Student: The target is HypA, a hydrogenase maturation factor from Bacillota: MHELSITKHLLDYCIKKAEEQHAYRIQTIRLSIGQLKGIVPECIQVYLDMLSEDTIAEGAKIEAEFLPVRIRCRDCNQEGEITPHHLACPYCNSLRLQILSGKEFYIKSMEVDIDGNNGTASDHGLE

The starting design is a 74-residue minibinder: MEIYKKGNTIIFTWKSPSEIEKAKKAAHEIFNYDDDADPILEVDEGKKILEVYFFSKEDREDAYDYIKEKVKNF

Modelled complex:
Amino acid sequence: MHELSITKHLLDYCIKKAEEQHAYRIQTIRLSIGQLKGIVPECIQVYLDMLSEDTIAEGAKIEAEFLPVRIRCRDCNQEGEITPHHLACPYCNSLRLQILSGKEFYIKSMEVDIDGNNGTASDHGLE
Amino acid sequence: MEIYKKGNTIIFTWKSPSEIEKAKKAAHEIFNYDDDADPILEVDEGKKILEVYFFSKEDREDAYDYIKEKVKNF
Repeated sequence: MHELSITKHLLDYCIKKAEEQHAYRIQTIRLSIGQLKGIVPECIQVYLDMLSEDTIAEGAKIEAEFLPVRIRCRDCNQEGEITPHHLACPYCNSLRLQILSGKEFYIKSMEVDIDGNNGTASDHGLE
Repeated sequence: MEIYKKGNTIIFTWKSPSEIEKAKKAAHEIFNYDDDADPILEVDEGKKILEVYFFSKEDREDAYDYIKEKVKNF
């Protein structure tokens, strides 16, 4: 299962990063997911719940947003956003597209609990 | 912009804000290179660091060789 493997990788990474900050609990994992990745966030939550038992991530919530598919048309060289269900240039209807983004799996932030201090959501990344 | 390896991670660092988009572009090229690797990306623009975490060192090594060549043309 694709979501199971990704969820295992996500869990391992999140625990590693939380432990580097000396956190004892992960409350929320916020994801930004490219629309071409084909991931269902509810499946990630189910697998996380199963895999995180007896870890600092037990009970953590997955919050996800989706990122657009961005392309450059090889025929007219314009850049634009498209949907995964209609992969054509929005300007000239060409099917000759370069994918610029839309395959990401991105941790936007984590909320964690740290001894003697409240956890800070990290829109700035590594903290 | 500097690119180096650490553990199962490729790390991008930069000195100026003008290099942020170059670093993000480089990281996104890795997703285009290997759809099956499923790396995890994390950015801290304030600390000027972007990390790409791989499940295996073999996938990290293949991606590192690829991206080192790719960025020469940016």

What is the site like?

Tutor: The target's helices contribute Ile6, His9, Leu10 and Tyr13, along with charged Lys17, Glu20 and Lys37. Its strands supply Ile99, Leu100, Phe105, Tyr106 and Ile107, and its loops add Lys103, Glu104, Leu126 and Glu127. Every structure and outcome we discuss is computed, and none is confirmed by experiment.

Student: Take p.Val43Ile, in the binder's third strand. Is this variant a stronger binder?

Tutor: The starting design has no reliable placement on the target, so Val43 has no assignable partners. No, the variant is predicted to bind about as well. The extra methylene leaves the placement unresolved, and the start remains the incumbent, the best design so far, on which each variant is built.

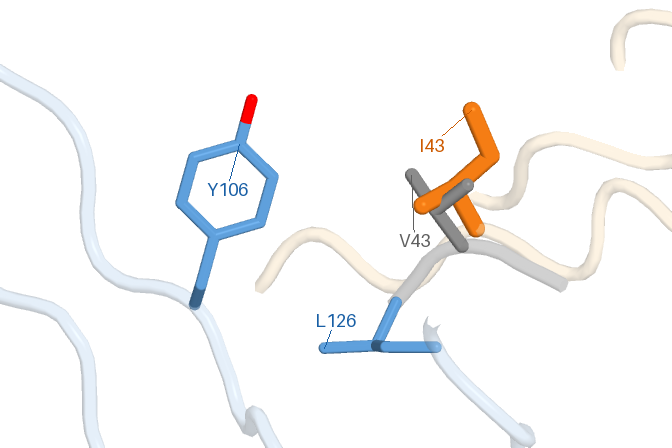
The p.Val43Ile substitution, with the old side chain gray, the new one orange, and target Tyr106 and Leu126 blue. Here and below, any dashes link polar atoms that lie close in one sampled model; the description keeps to bonds found in a majority of the models.

Student: Does combining p.Phe31Trp in the first helix, p.Asp44Glu in the third strand and p.Phe55Glu in a loop favour or disfavour binding?

Tutor: It disfavours predicted binding. Neither design docks convincingly, so I cannot separate the effects of a larger ring, a longer acid and an aromatic residue turned acidic.

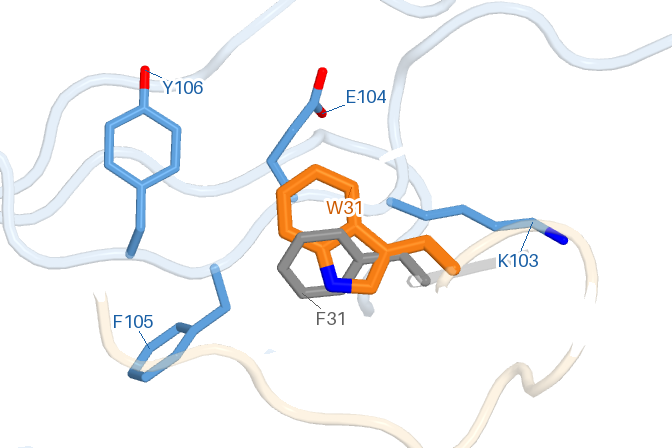
The p.Phe31Trp substitution with target Lys103, Glu104, Phe105 and Tyr106.

Student: Is p.Phe31Tyr, with p.Lys47Tyr in a loop and p.Ile49Met in the fourth strand, harmful or helpful to the complex?

Tutor: Harmful, by prediction. The binder's position is still uncertain, leaving no contacts to explain why.

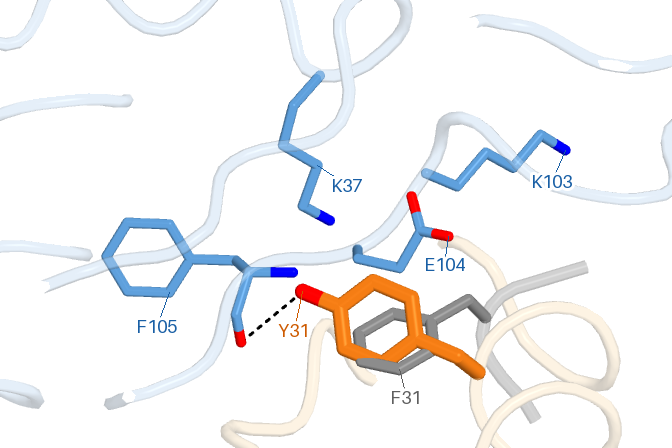
The p.Phe31Tyr substitution with target Lys37, Lys103, Glu104 and Phe105.

Student: Does p.Ile40Tyr, in the third strand, make the binder stick better?

Tutor: No, it makes predicted binding worse. A bulky phenol may suit this position less than a branched hydrocarbon, but without a dependable complex that is conjecture.

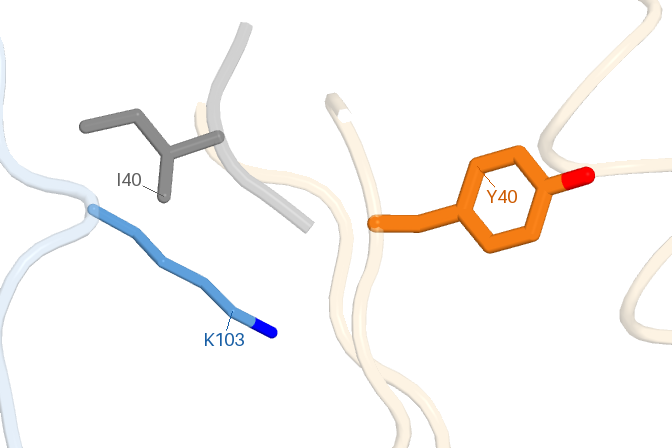
The p.Ile40Tyr substitution with target Lys103, the old binder superimposed on the new pose.

Student: Is the p.Glu42His variant, on the same strand, a stronger binder?

Tutor: Glu42 has no assignable partners in the start. Yes, the variant is predicted to be far stronger, and becomes the incumbent. The binder now has a defined position, with His42 hydrogen-bonding to target Tyr13 and resting against Tyr13 and Ile107. A compact, mostly neutral ring plausibly suits that aromatic and aliphatic surface better than a carboxylate.

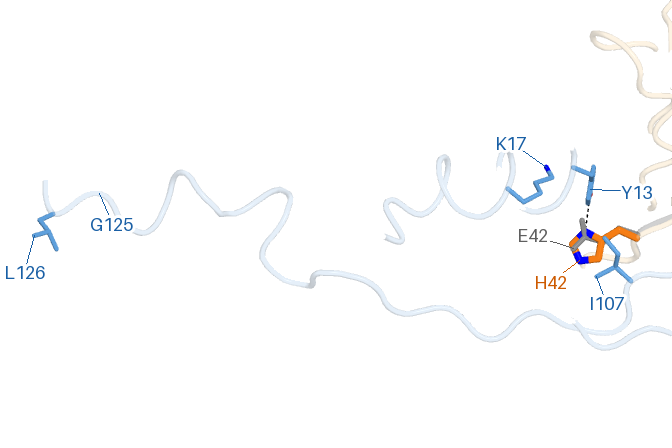
The p.Glu42His substitution with target Tyr13, Lys17, Ile107 and Leu126.

Student: Binder Pro39, also in the third strand, grazes target His9 and Phe105. Comment on whether p.Pro39Ala favours or disfavours binding.

Tutor: It favours predicted binding and is carried forward with His42. Ala39 only brushes target Phe105, and hydrogen bonds from binder Asp38 to target His2 and binder Tyr53 to target Asp12 disappear. The contacts don't explain the gain; perhaps removing proline's constraint relaxes the strand.

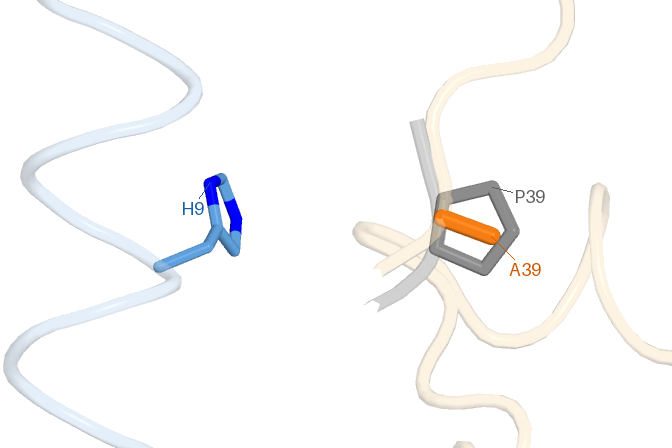
The p.Pro39Ala substitution with target His9.

Student: In the binder's first helix, His28 lies against target Glu104 and hydrogen-bonds to target Tyr106 and the Leu100 backbone. Is p.His28Pro harmful or helpful?

Tutor: Harmful in the modelled complex. Pro28 still meets Glu104 but makes neither hydrogen bond, although binder Asn32 gains one to the backbone of target Ile99. The lost bonds and proline's tendency to disrupt helices are likely causes.

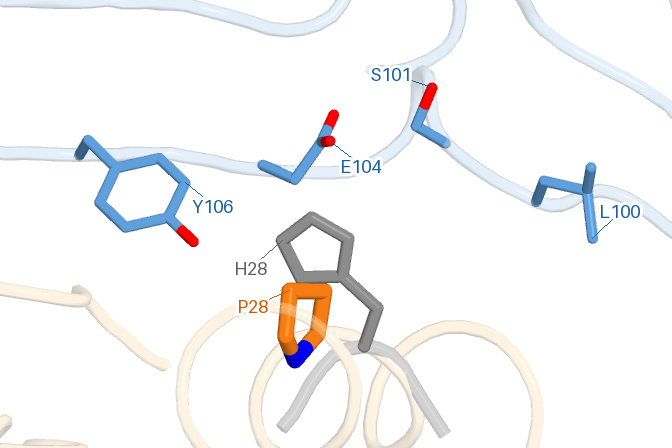
The p.His28Pro substitution with target Leu100, Ser101, Glu104 and Tyr106.

Student: Binder Glu51, in the fourth strand, hydrogen-bonds to target Tyr13 and forms a salt bridge with target Lys17. Does p.Glu51Phe improve the hold?

Tutor: No, binding is expected to worsen. Phenylalanine merely skims both partners. It has neither a charge nor an oxygen to accept a hydrogen bond, which probably accounts for the loss.

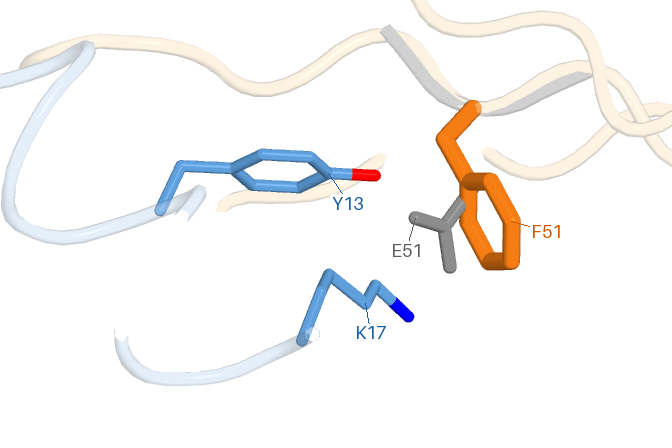
The p.Glu51Phe substitution with target Tyr13 and Lys17.

Student: Binder His42 now touches target Tyr13, Ile107 and Glu127, keeping its hydrogen bond to Tyr13. Is the p.His42Tyr variant stronger?

Tutor: No, it is predicted to be far weaker. Tyr42 contacts target Tyr13, Lys17 and Ile107 without that hydrogen bond, and binder Ile40 loses touch with target Ile6. The longer ring may fit poorly and disturb its neighbours.

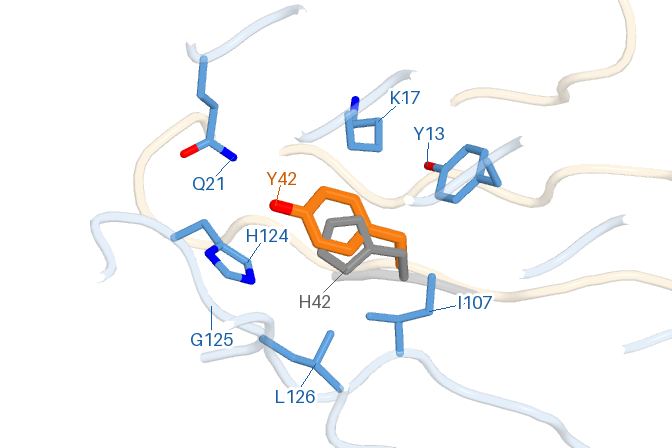
The p.His42Tyr substitution with target Tyr13, Lys17, Ile107 and Leu126.

Student: Binder Asp44 rests against target Glu127. Does p.Asp44Glu alone favour or disfavour binding?

Tutor: It disfavours computed binding, even though Glu44 forms a salt bridge with target Lys17 and touches target Asp123. Those contacts don't explain the decline, and they show that an added salt bridge is no guarantee of improvement.

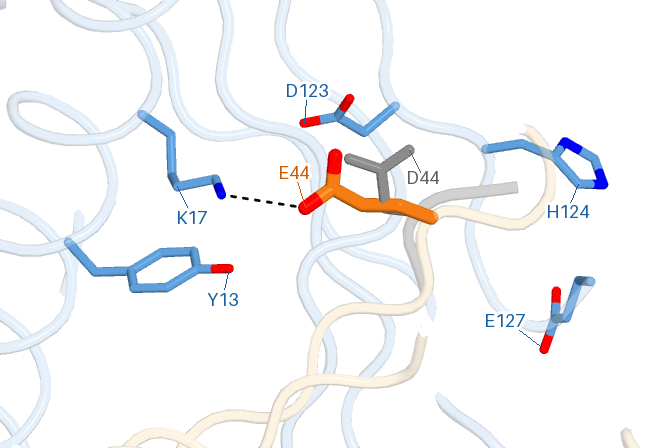
The p.Asp44Glu substitution with target Lys17, Asp123 and Glu127.

Student: Back at the histidine beside target Tyr13, Ile107 and Glu127, is the reversion p.His42Glu harmful or helpful now that the binder carries Ala39?

Tutor: Harmful, according to the prediction. Glu42 keeps the Tyr13 hydrogen bond and the packing with Tyr13 and Ile107, but loses Glu127. So the hydrogen bond seems to be only part of histidine's advantage; its shape or lack of negative charge may also matter.

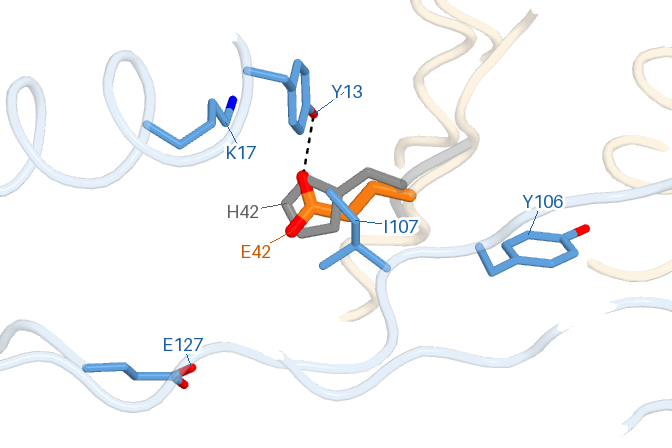
The p.His42Glu substitution with target Tyr13, Ile107 and Glu127.

Student: Do p.Lys24Ile, p.His42Tyr and p.Phe55Leu together make the binder stick better?

Tutor: Beforehand, Lys24 in the binder's first helix meets target Tyr106, His42 bonds to target Tyr13, and Phe55 covers target Ile6 and His9, its backbone hydrogen-bonding to His9. No, predicted binding is far worse. Ile24 scarcely reaches Tyr106, Tyr42 lacks the Tyr13 bond, and Leu55 keeps only its packing with His9. Tyr42 alone causes a large drop, so it could suffice here; the other two cannot be judged separately.

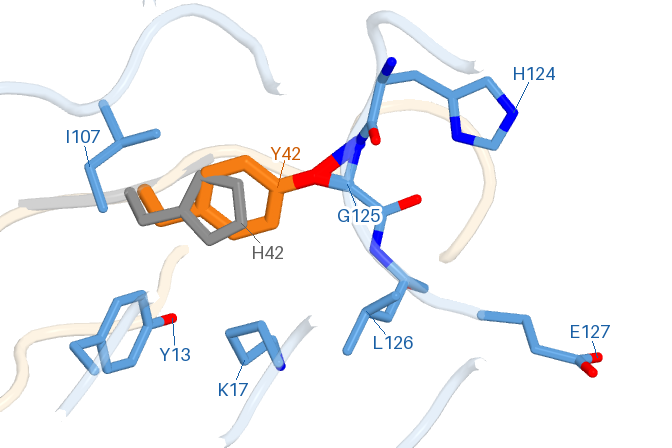
The p.His42Tyr substitution with target Tyr13, Lys17, Ile107 and Glu127.

Student: Binder Lys24 still leans on target Tyr106. Is the p.Lys24His variant a stronger binder?

Tutor: No, it is modelled as weaker. His24 keeps that contact and adds a hydrogen bond to Tyr106, which binder Val43 now touches too. These contacts offer no clear reason for the decline.

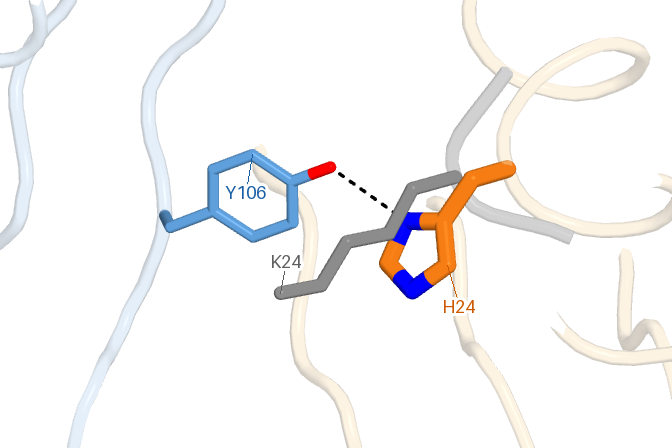
The p.Lys24His substitution with target Tyr106.

Student: Comment on whether p.Leu50Ala and p.Tyr53Leu in the fourth strand, with p.Glu58Lys in the second helix, favour or disfavour binding.

Tutor: Leu50 grazes target Tyr106, Tyr53 sits against target His9 and Tyr13, and Glu58 has no lasting target partner. Together the substitutions favour predicted binding, and all three join the incumbent. Leu53 retains Tyr13, while Ala50 and Lys58 make no persistent contact. Binder His28 also gains a hydrogen bond to target Glu104 and loses the one to Tyr106. Smaller strand residues might let the surfaces settle together, but no single substitution can take the credit.

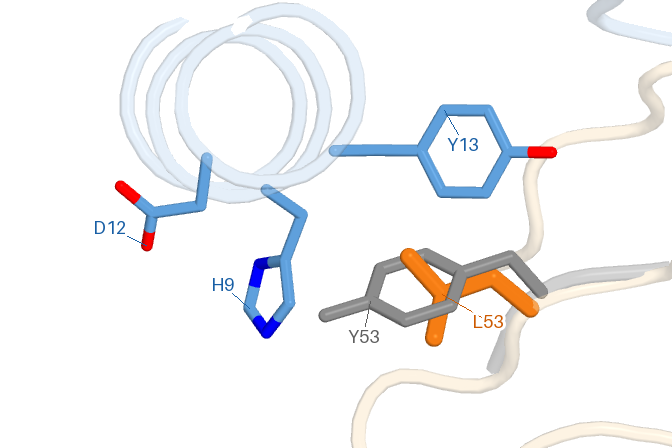
The p.Tyr53Leu substitution with target His9, Asp12 and Tyr13.

Student: Is the combination of p.Asn32Glu, p.His42Glu and p.Leu53Ile harmful or helpful?

Tutor: Asn32, in the binder's first helix, brushes target Ile99, Leu100 and Lys103, while His42 and Leu53 both engage target Tyr13. The prediction is very harmful, and the binder no longer docks reliably. Losing histidine probably contributes, given the earlier reversion, though the extra acid and isoleucine's different branching may too.

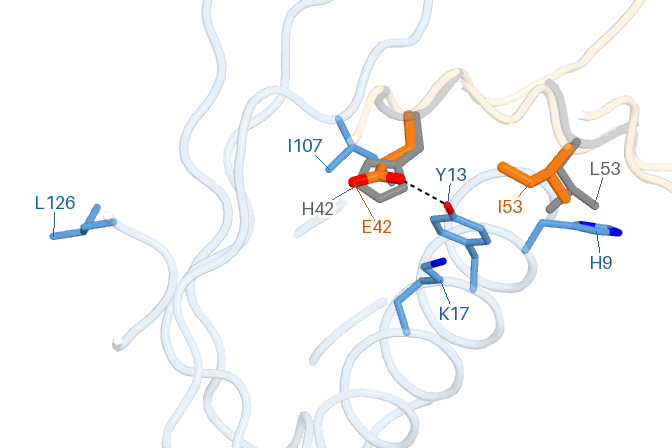
The p.His42Glu and p.Leu53Ile substitutions with target His9, Tyr13, Ile107 and Leu126.

Student: Do p.Phe31Trp, p.Ala39Met and p.Glu51Tyr together tighten the hold?

Tutor: Phe31 lies along target Lys103 and Glu104, Ala39 skims target Phe105, and Glu51 bonds to target Tyr13 and Lys17. No, expected binding is far worse. Trp31 shifts to target Glu104, Phe105 and Tyr106, Met39 gains nothing, and Tyr51 touches both its old partners but has only a hydrogen bond to Lys17. Binder Ala37 also loses its backbone bond to target Lys37. The missing salt bridge is a plausible contributor, as with p.Glu51Phe, but is not isolated here.

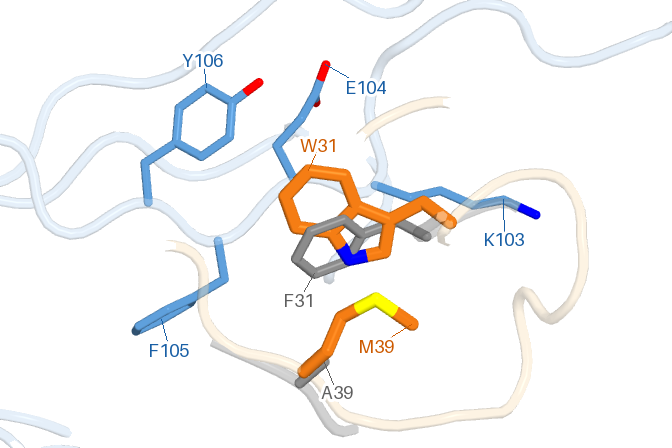
The p.Phe31Trp and p.Ala39Met substitutions with target Lys103, Glu104, Phe105 and Tyr106.

Student: In this incumbent, binder Val43 just reaches target Leu126 and Glu127. Does p.Val43Ile give a stronger binder here?

Tutor: No, it is predicted to bind about as well. Ile43 settles against target Tyr106, apparently with little net benefit, so valine stays.

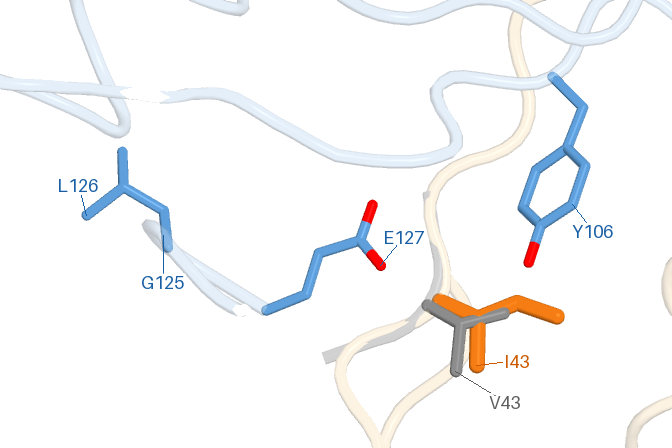
The p.Val43Ile substitution with target Tyr106, Leu126 and Glu127.

Student: Binder Lys25, in the first helix, has no consistent target contact. Does p.Lys25Arg favour or disfavour binding?

Tutor: It does neither in the prediction and is not kept. Arginine preserves the charge and likewise finds no lasting partner, which probably explains it.

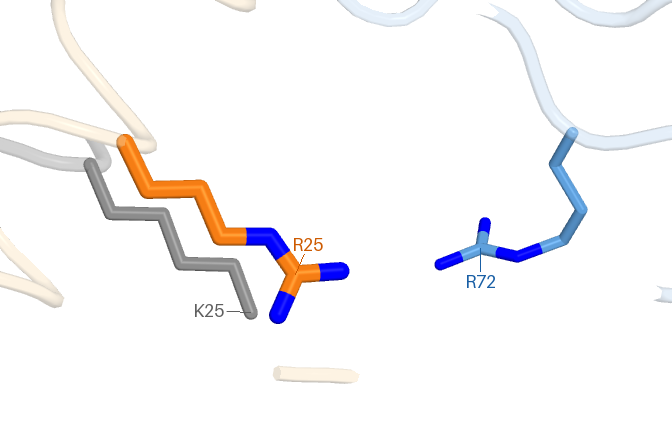
The p.Lys25Arg substitution with target Arg72.

Student: Binder Thr9, in the second strand, also lacks a regular target partner. Is p.Thr9Ser harmful or helpful?

Tutor: Neither; it is computed to be roughly neutral, and threonine stays. Ser9 remains unengaged, although binder Glu51 gains packing with target Tyr13. Losing a methyl group outside the interface presumably matters little.

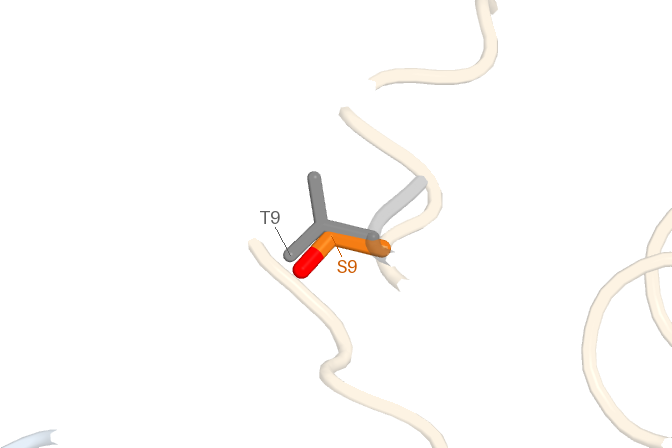
The p.Thr9Ser substitution, with no target residue close enough to draw.

Student: Which design is best overall?

Tutor: The one carrying p.Pro39Ala, p.Glu42His, p.Leu50Ala, p.Tyr53Leu and p.Glu58Lys. It has a confidently modelled interface and is predicted to bind far better than the start: MEIYKKGNTIIFTWKSPSEIEKAKKAAHEIFNYDDDADAILHVDEGKKIAEVLFFSKKDREDAYDYIKEKVKNF

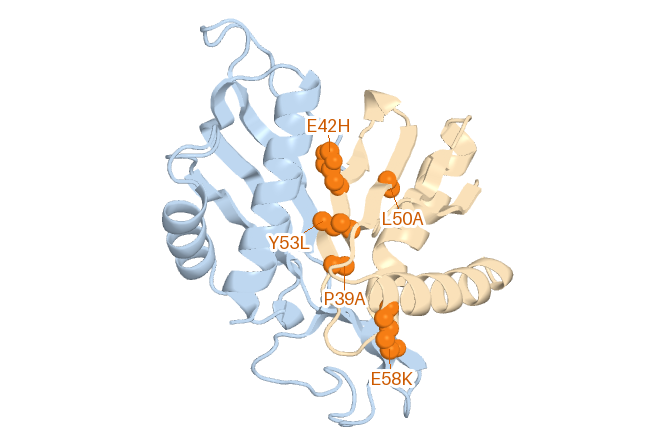
The whole final complex, with the target pale blue, the binder pale orange and side chains that differ from the start as orange spheres.

Student: What does this target want from a binder?

Tutor: The predictions favour a strand that pairs with the target's own. Binder Leu41 makes backbone hydrogen bonds with target Phe105 and Ile107, while hydrophobic binder Ile40 nestles among target His9, Leu10, Phe105 and Ile107. Alanine is preferred to proline just before them.

Around target Tyr13, they favour histidine at binder position 42, which both packs and hydrogen-bonds, and glutamate at 51, which also pairs with target Lys17. Binder Leu53 adds nonpolar contact with Tyr13, and binder Phe55 covers target Ile6 and His9. Elsewhere, binder His28 hydrogen-bonds to target Glu104, and binder Phe31 lies over target Lys103 and Glu104. Salt bridges join binder Asp36 to target Lys37 and binder Lys47 to target Glu20, though no variant tests either alone.

The predictions argue against tyrosine or glutamate at binder position 42, an aromatic ring in place of the acid at 51, and proline at 28. They also disfavour histidine at 24 and glutamate at 44, despite the new polar contacts those residues make.